The target is a biotin-requiring enzyme from Strongyloidea, and the sequence used here may represent just one of its domains.

Target sequence: MQRPKEQKTDRKQHGAPMKGLIRDVKVKPGDQVKYSQTLFTVSAMKMEIGVKSKTAGTVKAVLFPAGTFVEAGDLVVLIDPR

The site combined the target's N-terminal stretch, mostly loop, with strand and loop residues further along the chain that offered several hydrophobic side chains. The binder was an antibody Fv with a heavy chain (HC) and a light chain (LC), each numbered sequentially. Nothing was tested at the bench, so all structures and changes in binding are a model's predictions.

Starting Fv: VH: QVQLQQSGAELVKPGASVKLSCTPSGFSITSRAIQWVKQRPEQGLEWIGRINPSKGDIKYDPKFQGKATITADTSSNTAYLQLSSLTSEDTAVYYCASSSSNKGLKSYFSYWGQGTTVTVSS VL: DIEMTQSPSSLGVSVGEKVTMSCKSSQNLRIPGSQIYLLAWYQQKPGQSPKLLIYWAVLNYSGVPDRFTGTGSGTDFTLTISSVKAEDLAVYYCQQLYKTPPTFGAGTKLELK

The predicted pose of the binder on its target:
């Protein structure tokens, strides 16, 4: 299935670091976030990895809810740094 | 460096047929679908159809069934749009388009040819 | 077929102004279980082929400046230009890719005063 993919060079885009399950989404559209604030977590093989914001800003979009199975690089959260 | 090179302008008479070509550089037509789009003067864009040569899969908008025939020649890396029984309503610019190789963009019309103007005049 | 309705049909603006244009679909474009939408925006400058601007309703295509922003959900989508430049004179089209035929809106023409 075709899905949006993180462009690693774009600090606004935050994708899954590995194949797994989105365990928790800690933000919603409109939330203000700081640099390095955890946005969501992905679990696989009894590991859980938090994905941290690459920039301060406002959450523009959350593309998938908790409980969604993702592939590495699937885009999950967009931040508007303005 | 992806480009879609289309054939030159056509001036044709009503009732005739015309065959337009689209030749990508930078990729094989077996790797991506080739889309065809019509744009009449001062009007919007209409999707005509697509061909996926690797699967032999051709789709048309029903409005173009019987008017348009989409084919491809993989040996020349060229897709074709043939228009039959031409009328003044067929006067338009015809574009071909394709996706990028990027995952997450396979459905989108990332690259467009320069367009071929077809003028149907009596 | 999914009908795509764009408004306004044309829009006159000055350089530096914020511009917003609307695209509405006759059917929901959302992929079930997600907040992703099969919607694209294209820019067509006079005498040129269309160029992809926005895909998945919200993502800028490669090389598209950040002043272009796609938003929306369900059946209602918006393209915003935060500060118009002279080079943005064009017709803007939306397209749904949810169902075949992948239909286009009629376009919004951006004119500079």
């Amino acid at each position: 299935m075709q899905r949006p993919k993180e462009q690693k060079t774009d600090r606004k885009q935050h994708g899954a670091p590995m194949k797994g399950l989105i365990r928790d989404v800690k933000v919603k559209p409109g939330d203000q976030v700081k640099y390095s604030q955890t946005l969501f977590t992905v679990s696989a093989m009894k590991m859980e990895i938090g994905v941290k914001s690459k920039t301060a800003g406002t959450v523009k979009a959350v593309l998938f809810p908790a409980g969604t199975f993702v592939e590495a690089g699937d885009l999950v959260v967009l931040i508007d740094p303005r | 460096q992806v480009q879609l090179q289309q054939s030159g302008a056509e001036l044709v008479k009503p009732g005739a047929s015309v065959k337009l070509s689209c030749t990508p550089s930078g990729f094989s037509i077996t790797s991506r679908a080739i889309q065809w789009v019509k744009q009449r003067p001062e009007q919007g864009l209409e999707w005509i159809g697509r061909i996926n040569p690797s699967k032999g899969d051709i789709k048309y908008d029903p409005k173009f069934q019987g008017k348009a025939t989409i084919t491809a020649d993989t040996s020349s890396n060229t897709a074709y749009l043939q228009l039959s029984s031409l009328t003044s309503e067929d006067t338009a610019v015809y574009y071909c388009a394709s996706s990028s190789s990027n995952k997450g963009l396979k459905s989108y019309f990332s690259y467009w040819g320069q367009g071929t103007t077809v003028t149907v005049s009596s | 077929d999914i009908e795509m309705t764009q408004s306004p049909s044309s829009l006159g603006v000055s350089v530096g102004e914020k511009v917003t244009m609307s695209c509405k679909s006759s059917q929901n474009l959302r992929i079930p279980g997600s907040q992703i939408y099969l919607l694209a925006w294209y820019q067509q400058k006079p005498g040129q082929s269309p160029k992809l601007l926005i895909y998945w309703a919200v993502l800028n295509y490669s090389g598209v400046p950040d002043r272009f922003t796609g938003t929306g959900s369900g059946t209602d989508f918006t393209l915003t230009i935060s500060s118009v430049k002279a080079e943005d004179l064009a017709v803007y089209y939306c397209q749904q890719l949810y169902k075949t035929p992948p239909t286009f809106g009629a376009g919004t023409k951006l004119e500079l005063k």

At the outset, HC K106 and HC S107 in CDR-H3 hydrogen-bonded to target Q2. CDR-L1 lay against target P4, L63 and F64, while CDR-L2 covered target Q2 to P4 and reached K60, L75 and L78. Each mutant was made from the best design so far, the baseline, and compared with it.

HC L105Y, in CDR-H3, greatly reduced predicted binding. The leucine had only grazed target Q2, and with tyrosine the model could not place the antibody reliably. A large, rigid ring may have been hard to fit beside the target's N-terminus.

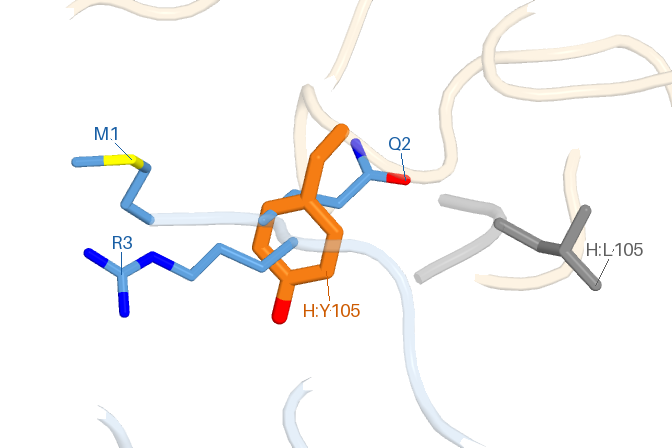
HC L105Y laid onto the baseline's pose, with the old side chain in gray, the new one in orange and target M1, Q2 and R3 in blue. Only one of the repeated predictions is pictured each time, with dashes for its possible hydrogen bonds; the text follows the consensus of the predictions, so the two can differ.

With LC Y37F, in CDR-L1, predicted affinity was higher, and this mutant became the baseline. Neither ring made a lasting contact with the target, although nearby LC I31 now rested against target M1. Removing the hydroxyl may have let the loop settle differently, which would make the benefit indirect.

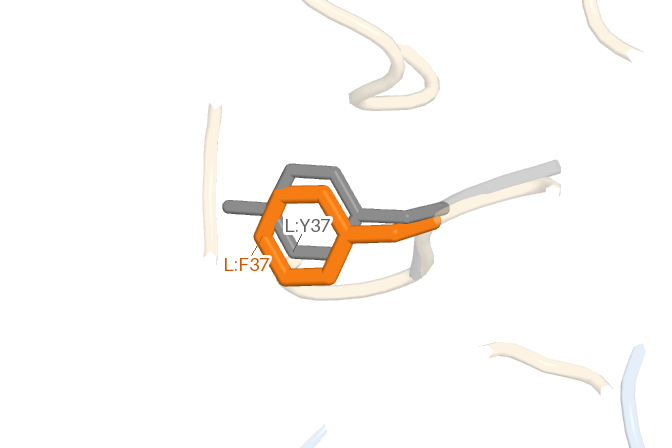
LC Y37F, with no target residue near enough to be drawn.

The LC W56Q mutant was predicted to bind far more weakly. In CDR-L2, the tryptophan had spanned target Q2, R3 and P4, whereas glutamine reached only P4. An indole offers a broad, flat face to proline and to the aliphatic parts of polar side chains, and a flexible amide was probably a poor substitute.

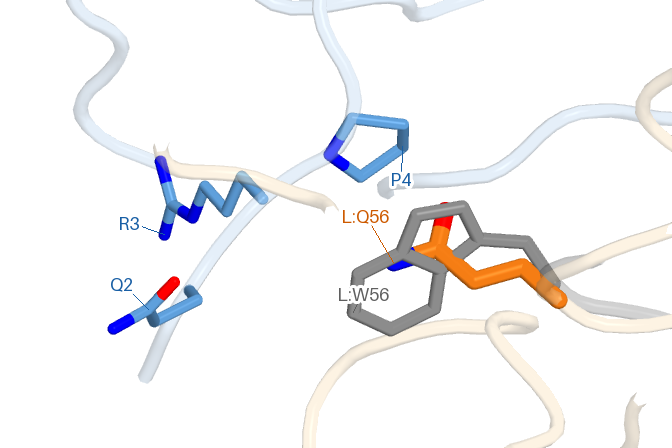
LC W56Q beside target Q2, R3 and P4.

HC L105I/Y108F improved predicted binding, and both replacements were carried forward. HC I105 made a backbone hydrogen bond to target Q2, which the leucine had merely brushed, while HC position 108 had no persistent contact with either ring. A β-branched residue might have steadied the CDR-H3 backbone, but the two contributions could not be separated.

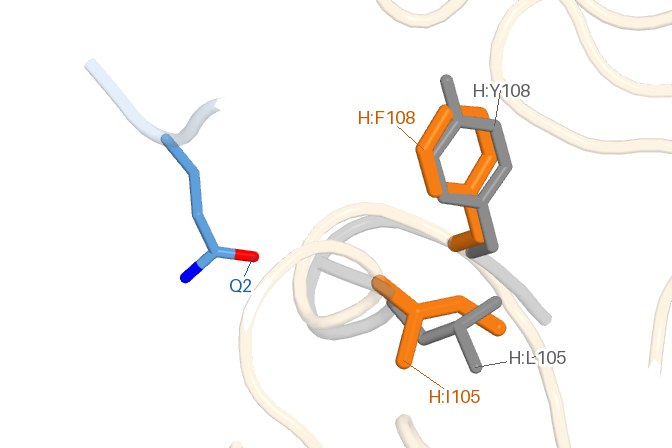
HC L105I/Y108F with target Q2.

Predicted binding was essentially unchanged by LC V58I, so the baseline stood. This CDR-L2 valine had lain against target K60 and L78 and made a backbone hydrogen bond to K60. Isoleucine retained only the L78 contact, apparently at no net cost.

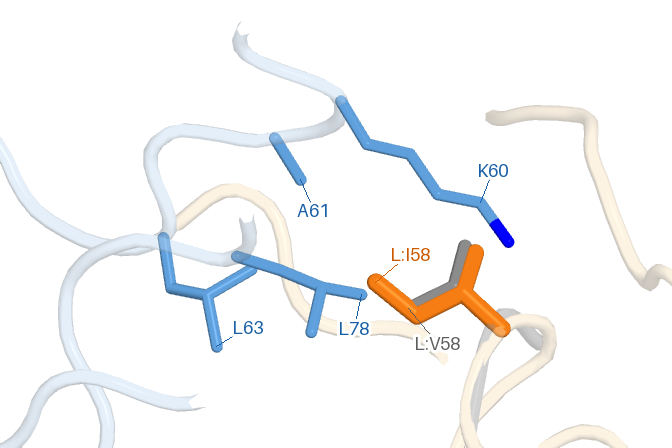
LC V58I among target K60, A61, L63 and L78.

HC K103R/G104D was much less likely to bind, by the model. At HC position 103, a glancing contact with target K5 gave way to one with Q2. HC G104 had skimmed target Q2 through K5, and the aspartate pressed against P4 and K5 without forming a salt bridge. Glycine may have allowed a close approach that a side chain disturbed, though this pair alone could not assign the loss.

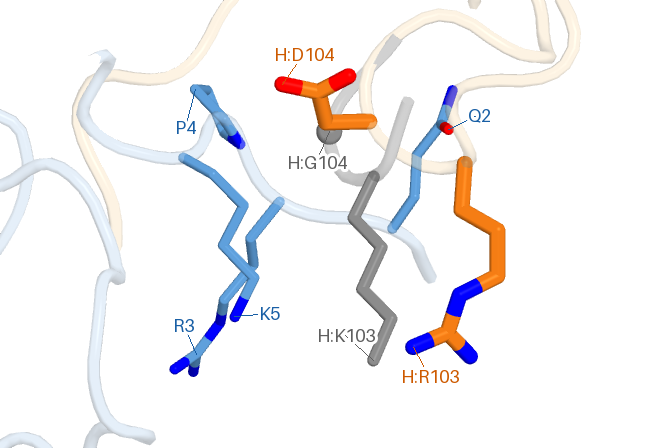
HC K103R/G104D alongside target Q2, R3, P4 and K5.

For LC W56S, predicted affinity was far lower. Serine scarcely reached target P4, and although LC L59 gained a contact with that proline, HC I105 and HC K106 both lost their backbone hydrogen bonds to target Q2. The tryptophan therefore seemed to do more than bury surface, perhaps also holding the target's N-terminus where CDR-H3 could engage it.

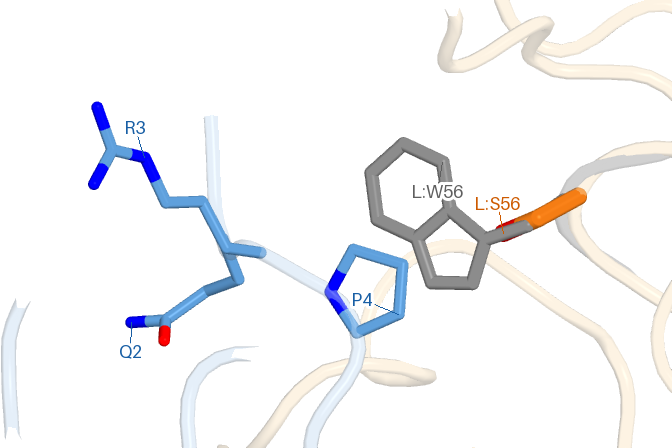
LC W56S with target Q2, R3 and P4.

Combining HC S107R/LC S34E made predicted binding much weaker. The glutamate in CDR-L1 kept the serine's contact with target F64 and added a salt bridge to target R3. The arginine, like the serine it replaced in this baseline, touched target Q2 only lightly, and HC I105 lost its hydrogen bond to Q2. Either replacement could have been responsible, but the new ion pair was not enough to offset the damage.

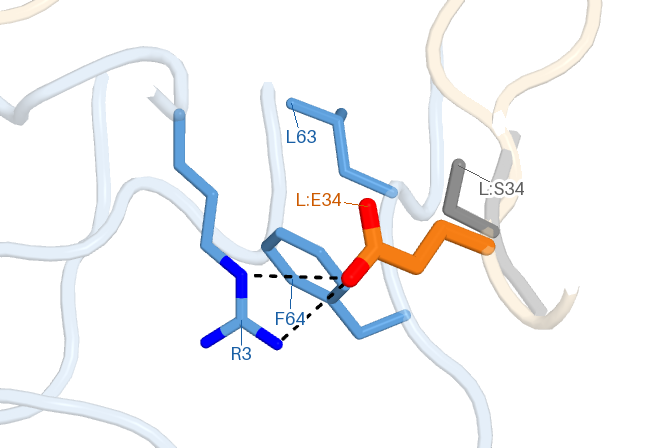
LC S34E near target R3, L63 and F64.

HC K103R/LC V58I left predicted affinity about where it was, and the pair was not adopted. The arginine lost the lysine's faint contact with target K5. The isoleucine still met target L78 and this time preserved the backbone hydrogen bond to K60, suggesting that this bond did not strictly require valine.

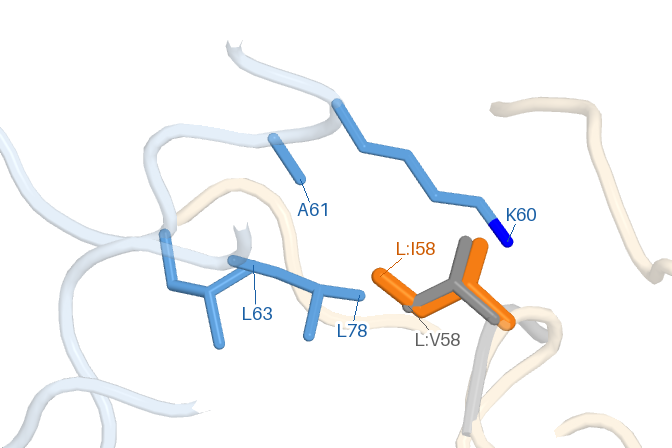
LC V58I next to target K60, A61, L63 and L78.

Predicted binding fell sharply with LC L59N. This CDR-L2 leucine had nestled against target L75 and L78, and the asparagine mutant had no dependable docked arrangement. Putting a polar amide against two leucines presumably sacrificed hydrophobic burial while offering it no hydrogen-bonding partner.

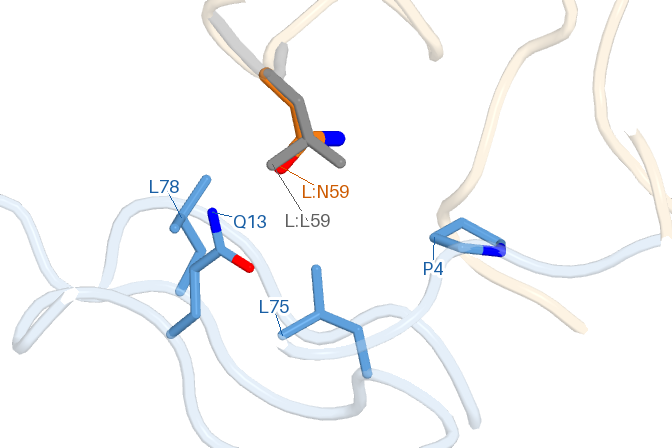
LC L59N laid onto the baseline's pose, with target P4, Q13, L75 and L78.

The model judged LC I36G/V58Q far less likely to bind. LC I36 in CDR-L1 had bridged target P4, L63 and F64, and LC V58 had contacted target K60 and L78. The mutant's position on the target was too uncertain to read new contacts from. Removing one aliphatic side chain and making another polar plausibly undermined the hydrophobic center of the interface, though the share of each was unknown.

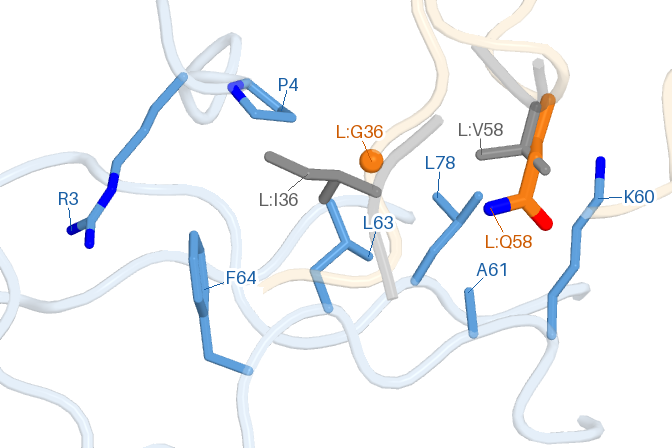
LC I36G/V58Q with target R3, P4, K60, A61, L63, F64 and L78.

HC G104N/LC I31P also gave much lower predicted affinity. The asparagine lay against target P4 and K5 and hydrogen-bonded to the K5 backbone. The proline met target M1, a contact that LC I31 did not hold steadily in this baseline. Against those gains, HC I105 and HC K106 lost their hydrogen bonds to target Q2. Replacing the glycine may have displaced CDR-H3, although proline could also have reshaped CDR-L1.

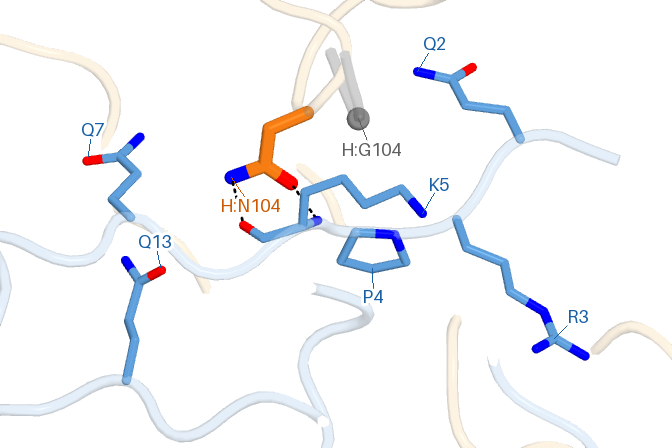
HC G104N with target Q2, R3, P4, K5, Q7 and Q13.

On its own, HC K103R made no appreciable difference to predicted binding and was not kept. Arginine lay more fully against target K5 than lysine had, but preserved the same charge. Its neutrality pointed to HC G104D as the likelier cause of the earlier loss with HC K103R/G104D.

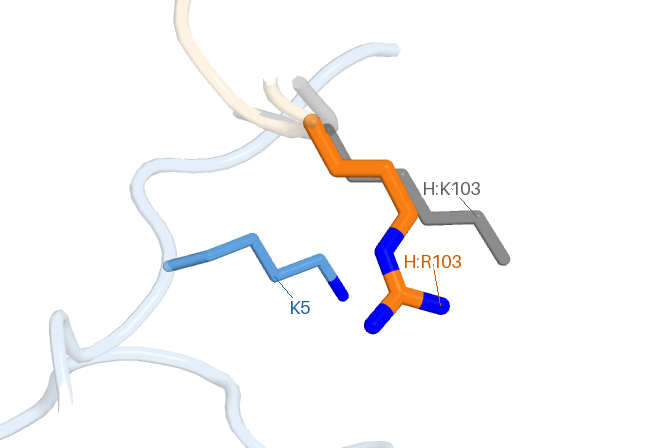
HC K103R beside target K5.

HC N102E/LC V58I was predicted to bind more tightly and became the baseline. LC I58 kept the backbone hydrogen bond to target K60 and the contact with L78, while neither residue at HC position 102, in CDR-H3, consistently touched the target. Since LC V58I alone had been neutral, the gain probably came from the glutamate or from the combination. The contacts did not explain it, though longer-range attraction to the target's basic N-terminal stretch was one possibility.

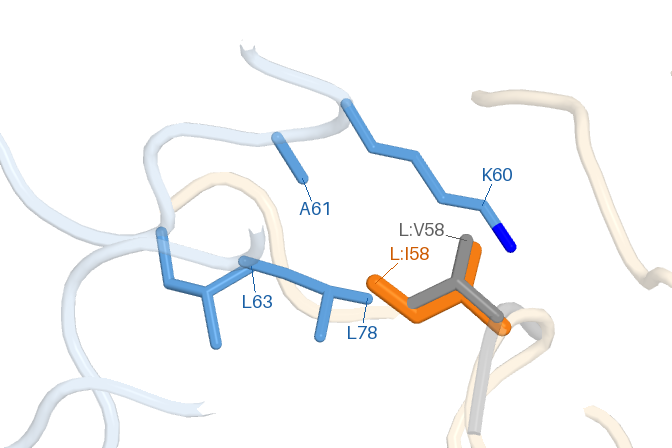
LC V58I with target K60, A61, L63 and L78.

With HC G104K/F108Y, predicted binding was greatly reduced. The lysine leaned on target Q2 alone, where glycine had skirted Q2 through K5, and the restored tyrosine made no stable contact. HC I105 and HC S107 lost their hydrogen bonds to target Q2. Acidic, neutral and basic side chains at HC position 104 had now all accompanied large losses, suggesting a need for glycine's small size or flexibility, although none was tried alone.

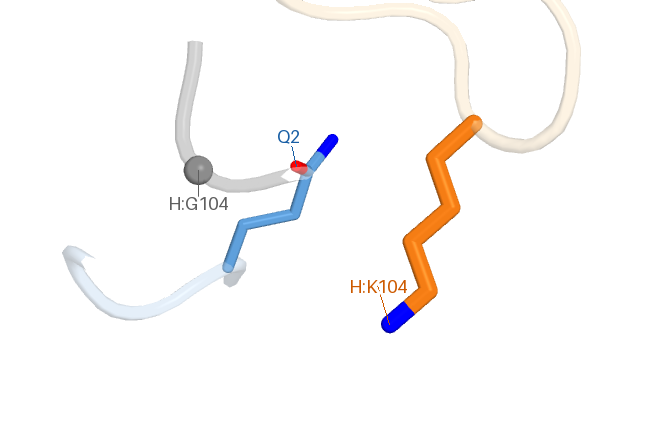
HC G104K with target Q2, the baseline antibody laid onto the mutant's pose.

The best design overall carried HC N102E/L105I/Y108F and LC Y37F/V58I. Its predicted binding was far stronger than that of the starting Fv, and its interface was modelled with confidence.

Final Fv: VH: QVQLQQSGAELVKPGASVKLSCTPSGFSITSRAIQWVKQRPEQGLEWIGRINPSKGDIKYDPKFQGKATITADTSSNTAYLQLSSLTSEDTAVYYCASSSSEKGIKSFFSYWGQGTTVTVSS VL: DIEMTQSPSSLGVSVGEKVTMSCKSSQNLRIPGSQIFLLAWYQQKPGQSPKLLIYWAILNYSGVPDRFTGTGSGTDFTLTISSVKAEDLAVYYCQQLYKTPPTFGAGTKLELK

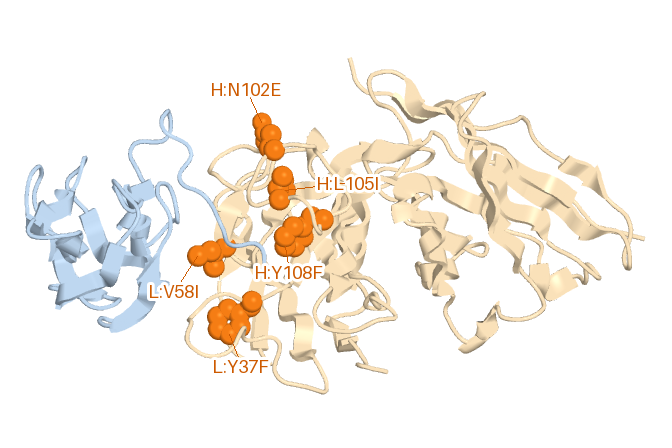
The final complex, with the target in pale blue, the antibody in pale orange and the side chains that differ from the start as orange spheres.

For this target, the predictions favored a broad aromatic side chain at LC W56, covering target Q2 to P4. They favored aliphatic ones at LC I36, against target P4, L63 and F64, and at LC positions 58 and 59, against target L78 and L75, with valine or isoleucine acceptable at 58. In CDR-H3, they favored keeping HC G104 and the hydrogen bonds from HC I105, K106 and S107 to target Q2, while HC position 103 accepted lysine or arginine. Backbone hydrogen bonds from LC Q35 to target L63 and from LC I58 and G70 to target K60, plus a salt bridge from LC D66 to target K12, completed the modelled interface, though LC Q35, D66 and G70 were never varied.

The improved mutants brought in LC F37, HC F108 and HC E102, all outside direct contact, and only the first was tested alone. The predictions argued against shrinking the hydrophobic contacts or making them polar, against tyrosine at HC position 105, and against gaining a new contact at the expense of the hydrogen bonds to target Q2.